Student: What is the target, and where does the binder sit?

Tutor: It is a Ysc84 actin-binding domain-containing protein from an unclassified Candidatus Omnitrophota organism, possibly just one domain. The site spans strands, a short helix and loops rich in glycine and alanine, and a 70-residue minibinder lays two helices across it. All structures and binding effects here are computed, not measured, and may be mistaken.

Student: The target sequence is: MLKRVLSVLVLAGIASVGFQTTSYADAELDGRIREARLVLNEIMAAPDHSIPEELFAKCKAIAIYPNVLKAGFIIGGRFGKGVVLSKDANGKWGPVAFSTIGGGSWGLQIGGSATDLILVIMNERGMDGLLSSNFKLGADAAVAAGPIGRTADASTDLTLKAGVLAYSRSRGLFAGIALDGAVLTEDNNSNTIYYGKPMTSREILISQSAQIQPSSKELIDTLNDYSARWPQRTGK

The starting binder, our first baseline, is: SEEIEKQLDEAFYEYLEEFREINDEFWDYLRENEDNDDEEAFEKYLKKYYKKSRDLEKEYDEEVIEILSQ

In the first trial, does Y50T+Y60L improve complementarity with the target?

Tutor: No, predicted binding worsens greatly, with no reliable pose. The binder's Tyr50 lies against target Gly138, Val143 and Asp180 and hydrogen-bonds to the Val143 backbone, while its Tyr60 only grazes Leu108. Threonine's shorter reach is the likelier problem, though neither mutation is tested alone.

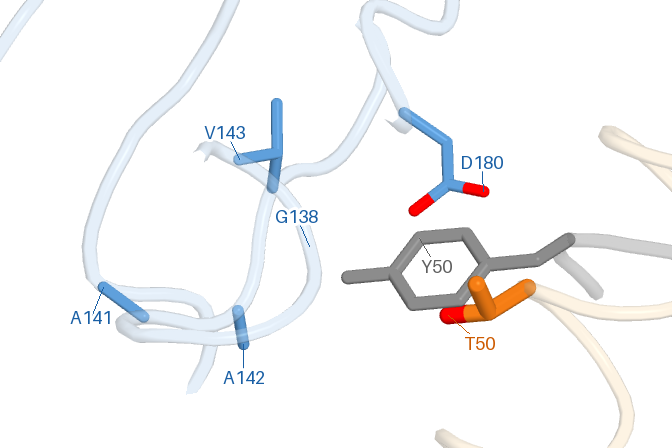
Y50T near target Gly138, Val143 and Asp180, with the old side chain gray, the new one orange and target residues blue. Each close-up shows one of several predicted models, with close polar atoms joined by dashes; the text goes by what most predictions agree on, which may be fewer bonds.

Student: Does E34I+N36D hold the target more firmly than the baseline does?

Tutor: Yes, more firmly in the prediction, so this becomes the baseline. Binder Glu34 puts a negative charge near target Asp157. Isoleucine removes it and rests against Asp157, Leu158 and Lys161, while binder position 36 skims Lys161 either way. Relieved repulsion plausibly contributes, but the mutations share the credit.

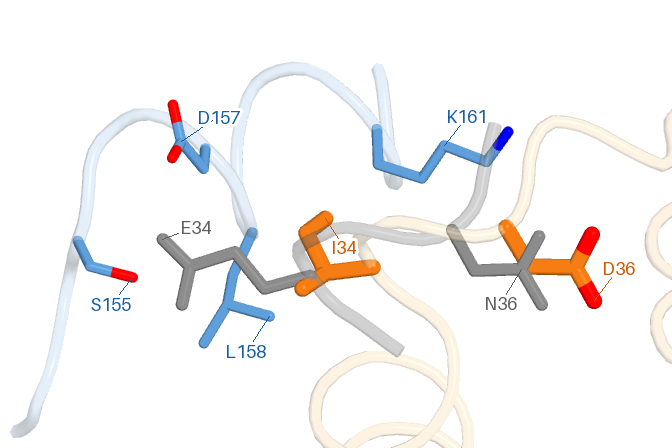
E34I+N36D beside target Asp157, Leu158 and Lys161.

Student: Where does E57R land relative to that baseline?

Tutor: Below it in predicted binding. Binder Glu57 hydrogen-bonds to the backbone of target Ala178. Arginine bonds to Gln109 instead, but brings positive charge close to the target's Arg78, which probably outweighs the new bond.

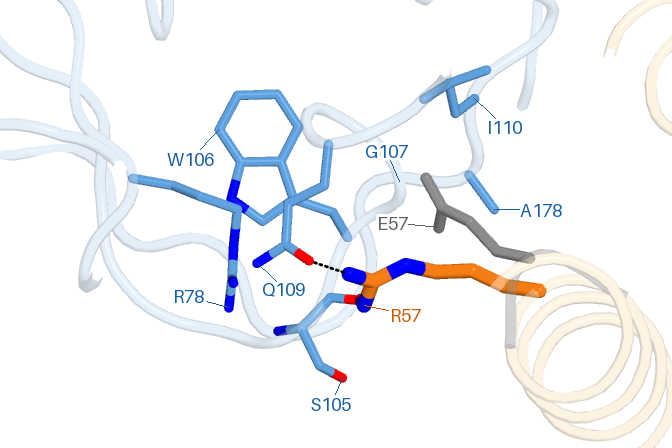
E57R among target Arg78, Gln109 and Ala178.

Student: Does Y13F+I34Y+Y50T help or hurt?

Tutor: It hurts badly in the model, which cannot place the binder with confidence. The mutations alter binder Tyr13 against target Leu173, Ile34 against Leu158 and its neighbors, and Tyr50 against Val143. Y50T recurs from the earlier collapse, which casts suspicion on it without isolating it.

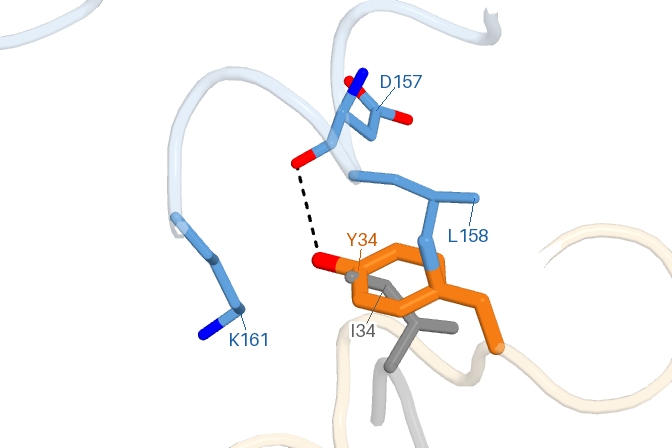
I34Y beside target Asp157, Leu158 and Lys161.

Student: Evaluate the effect of N23F+W27L on affinity.

Tutor: Predicted affinity drops sharply, and no dependable pose emerges. Binder Trp27 nestles among target Gly146, Pro147, Leu158, Ala162 and Leu165 and hydrogen-bonds to the Ala145 backbone. Leucine has neither the broad ring nor the NH donor. Phenylalanine might also crowd Ala145, which binder Asn23 touches.

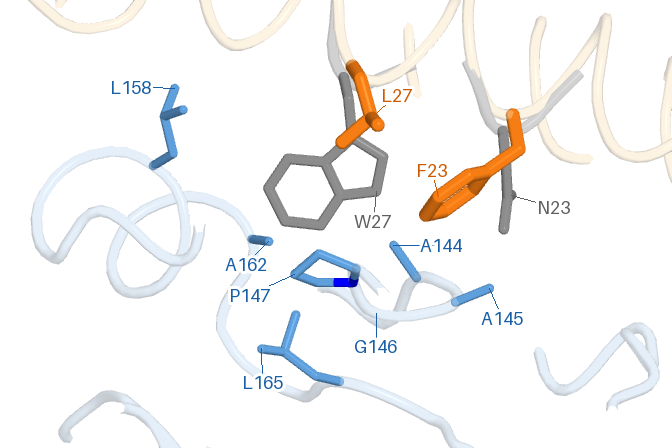
N23F+W27L laid onto the earlier design's pose, near target Ala145, Pro147, Leu158 and Leu165.

Student: Does L16A make for a better fit?

Tutor: Yes, modelled binding improves, and it is carried forward. Binder Leu16 touches target Leu173 and Ala175, whereas alanine keeps only Ala175. Elsewhere, binder Glu5 gains a salt bridge to Arg171 and Asn23 a hydrogen bond to the Ala145 backbone, though Glu57 loses its bond to Ala178. Less bulk may let the helix settle more comfortably.

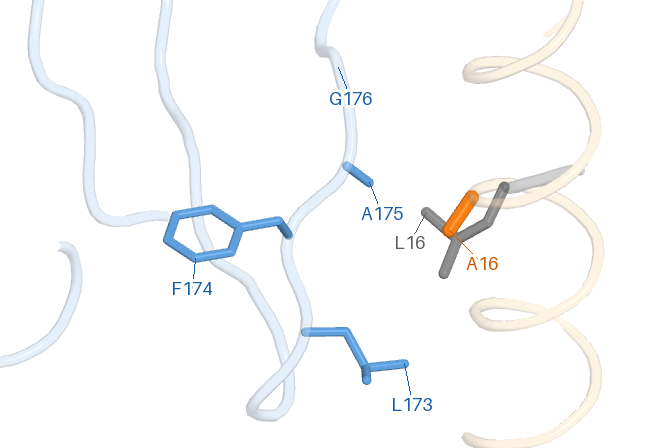
L16A facing target Leu173 and Ala175.

Student: I'm curious whether Y15E+R20L leaves the target more firmly bound.

Tutor: No, the prediction is far less firm, with the placement uncertain. Binder Tyr15 covers target Ala175 and hydrogen-bonds to the Gly176 backbone, while Arg20 merely brushes His49 and Ile148. Trading that ring for a charge seems the costlier part, though this pair cannot prove it.

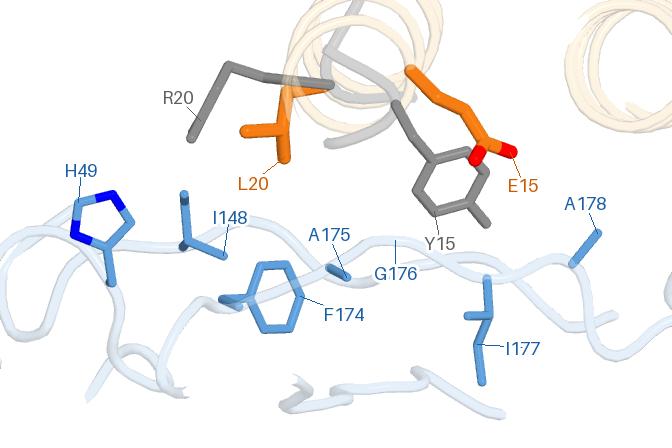
Y15E+R20L near target His49, Ile148, Ala175 and Gly176.

Student: How does N23M+D61S compare with the baseline?

Tutor: It falls far below in predicted binding. Binder Asn23 hydrogen-bonds to the backbone of target Ala145 and Gly146; methionine reaches Ile148 but gives up those bonds. Binder Ser61 bonds to the Leu108 backbone, yet forfeits Asp61's salt bridge with Lys70. Either polar loss could outweigh the added packing.

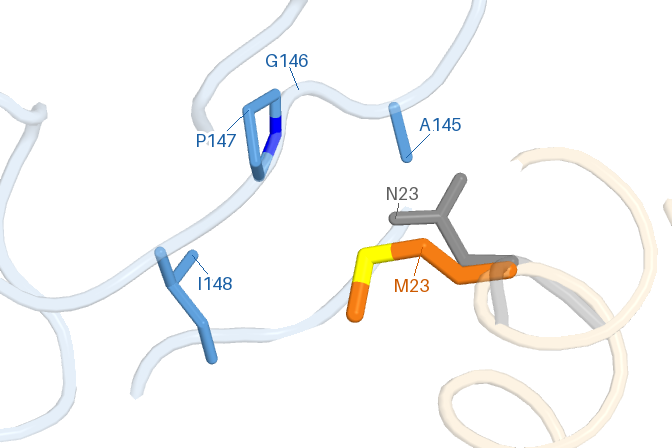
N23M beside target Ala145, Gly146 and Ile148.

Student: Is F26I a help or a hindrance?

Tutor: A large hindrance, the model predicts. Binder Phe26 spans target Ala144 and Ala162, while isoleucine hardly reaches Ala144. Alanines offer little bulk, so the binder probably has to supply the ring that fills this space. Binder Glu57 also loses its current links to target Lys70 and Ser105.

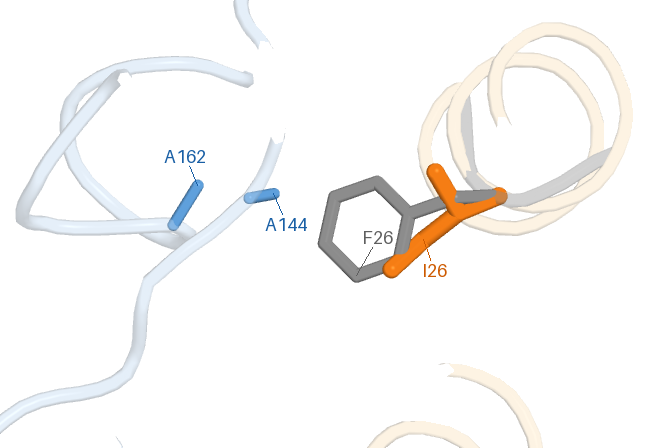
F26I facing target Ala144 and Ala162.

Student: What does F12T do to affinity?

Tutor: It has no discernible predicted effect, so the baseline stays. Binder Phe12 touches target Ser170, Arg171, Leu173 and Ala175, and threonine retains Arg171 and Leu173. New contacts from binder Leu8 to Arg171 and Tyr15 to Gly176 may compensate.

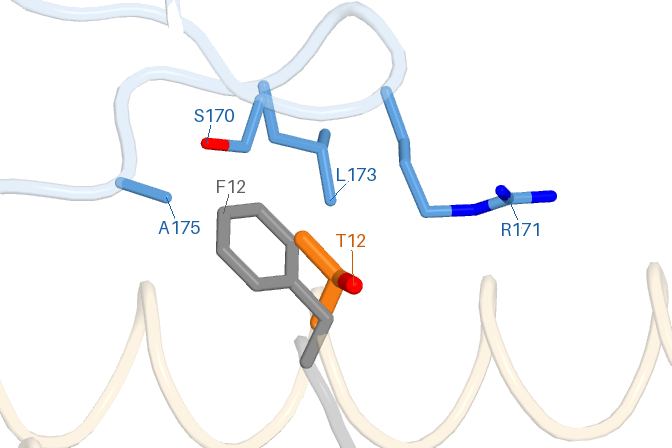
F12T near target Ser170, Arg171, Leu173 and Ala175.

Student: Does Y29W+E59D improve complementarity?

Tutor: Yes, computed binding improves, and both mutations are kept. Neither position steadily touches the target, before or after. Binder Phe19, Leu30 and Ile34 gain contact with target Ala145, Leu158 and Lys161, respectively, but the contacts don't explain how the mutations cause that.

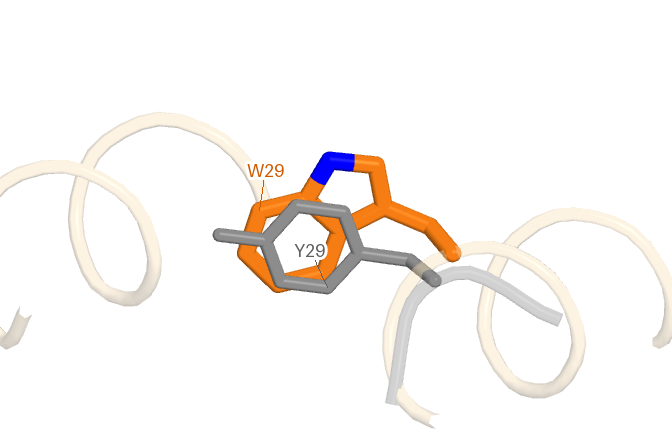
Y29W, with no target residue close enough to draw.

Student: Is the target held more firmly with N23H+F26Y?

Tutor: No, much less firmly by prediction, and no convincing pose is found. Histidine replaces binder Asn23's amide at the backbone of target Ala145, and tyrosine adds a hydroxyl where Phe26 meets Ala144 and Ala162. These spots may have little spare room, though either mutation could be responsible.

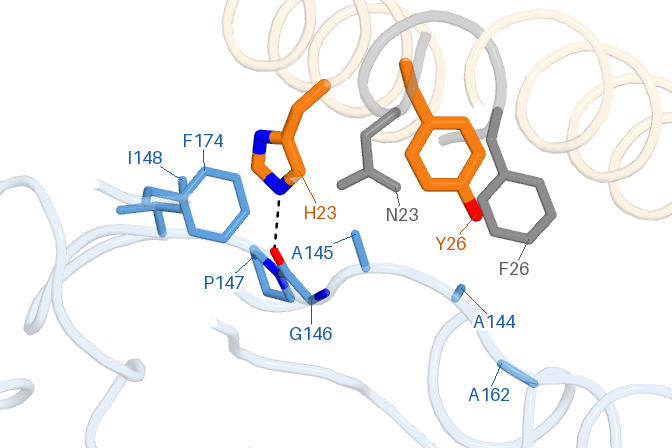
N23H+F26Y near target Ala144, Ala145 and Ala162.

Student: Where does D9Y+R20Y+F42Y land?

Tutor: Below the baseline in modelled binding. Binder Tyr20 gains packing with target His49, Ile148 and Phe174, plus a backbone hydrogen bond, and Tyr42 bonds to the Lys161 backbone while leaving Ala142. However, binder Asp9's salt bridge to Arg171 goes, as does Glu5's. Leaving that arginine unpaired may cost more than the rings add.

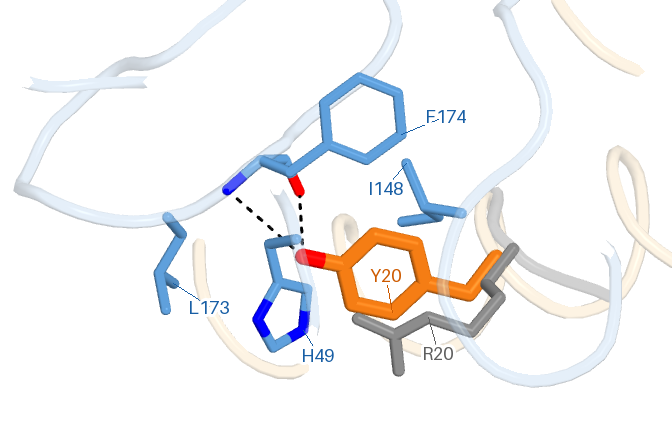
R20Y among target His49, Ile148 and Phe174.

Student: Does R20K help or hurt?

Tutor: Neither, in the prediction, and the baseline is unchanged. Binder Arg20 skims target His49 and Ile148; lysine keeps the charge and leans on Ile148, while binder Val64 loses touch with Ile110. Arginine's particular head group seems dispensable here.

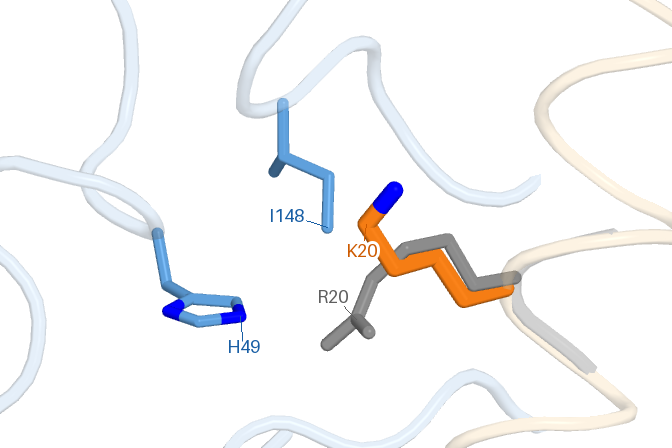
R20K beside target His49 and Ile148.

Student: Evaluate F26W+R31K+E57H for affinity.

Tutor: Expected affinity decreases greatly. Binder Trp26, despite its size, loses target Ala162 and only grazes Ala144, suggesting that shape matters there. Lys31 preserves Arg31's contact with target Leu158. Binder Glu57 now forms salt bridges with target Lys70 and Arg78, and histidine loses them, so there are two plausible causes.

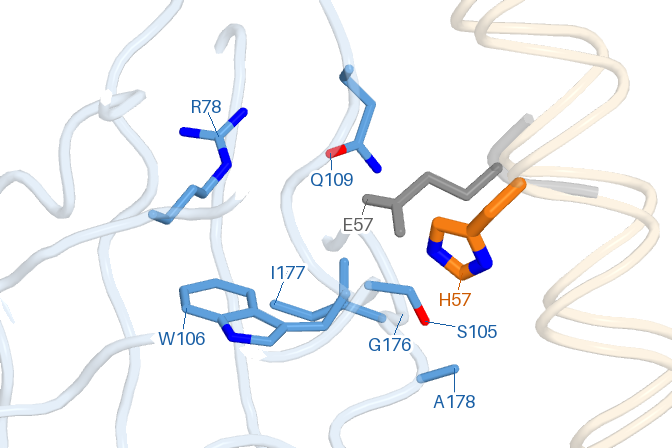
E57H near target Arg78, Ser105 and Trp106.

Student: Does F42D+E57A fit the target better?

Tutor: No, predicted binding is far worse. Binder Asp42 forms a salt bridge with target Lys161, but Phe42's packing against Ala142 and Lys161 is gone, along with binder Glu39's bridge to that lysine. Ala57 cannot pair with target Lys70 or Arg78, and binder Asp61 loses Lys70 too. The new bridge apparently cannot repay these losses.

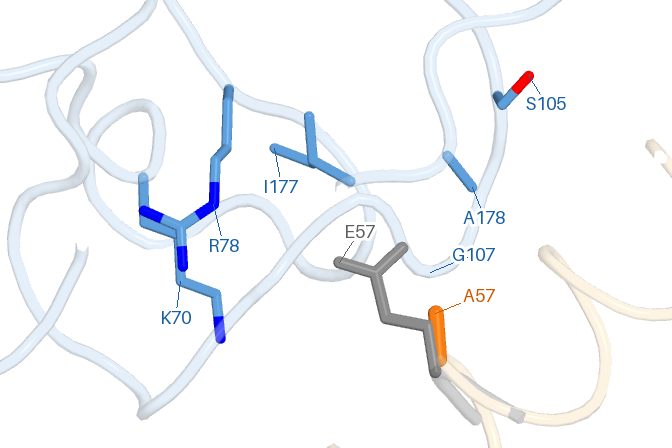
E57A near target Lys70, Arg78 and Ser105.

Student: Does E17D+R20Q+S53T give a firmer hold than the baseline?

Tutor: Yes, a firmer one is predicted, and it becomes the baseline. Binder position 17 still has no steady contact, Gln20 rests on target Ile148 more fully than arginine does, and Thr53 touches Ala178 less than serine does. Some contacts elsewhere disappear, so the gain has no clear explanation.

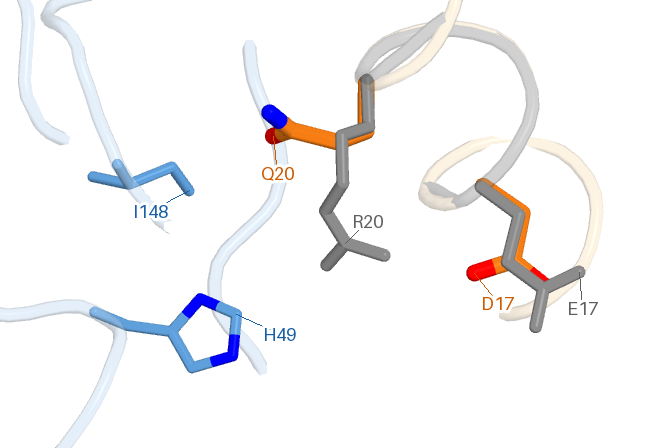
R20Q+E17D near target His49 and Ile148.

Student: Which design is best overall?

Tutor: That last one, carrying L16A+E17D+R20Q+Y29W+E34I+N36D+S53T+E59D. It is predicted to bind far better than the start, with a confidently modelled interface.

Its sequence is: SEEIEKQLDEAFYEYADEFQEINDEFWDWLRENIDDDDEEAFEKYLKKYYKKTRDLEKDYDEEVIEILSQ

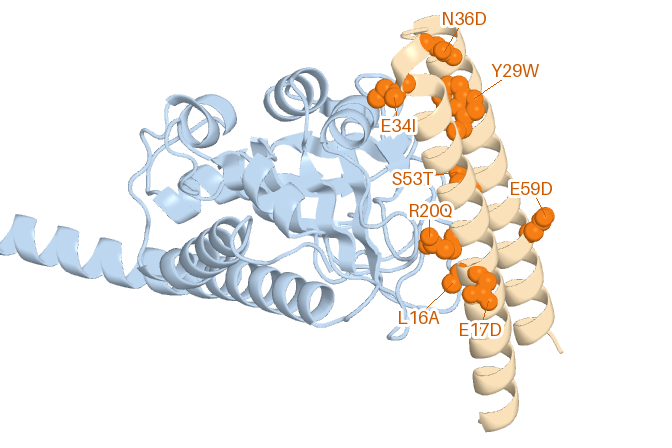
The final complex, with the target pale blue, the binder pale orange and side chains that differ from the start as orange spheres.

Student: So what does this target want from a binder?

Tutor: The predictions favor aromatic side chains over its small residues and exposed backbone. Binder Phe26 against target Ala144 and Ala162 has the most direct support. Binder Trp27, Tyr15, Tyr50 and Phe42 also look important, as does Asn23's small amide at the Ala145 backbone, though these change only alongside other mutations.

They also favor acids facing the target's positive charges: binder Glu57 and Asp61 near Lys70 and Arg78, and probably Asp9 at Arg171. The binder's Asp24 and Asp28 pair with target Arg150 but go untested. Binder position 16 does better with alanine than leucine, position 34 appears to suit isoleucine, and positions 12 and 20 tolerate some change.

The predictions argue against a positive charge at binder position 57, reshaping Phe26, and probably added bulk at position 23 or an acid at 34. They also discourage giving up a well-seated ring or salt bridge just to add contacts elsewhere.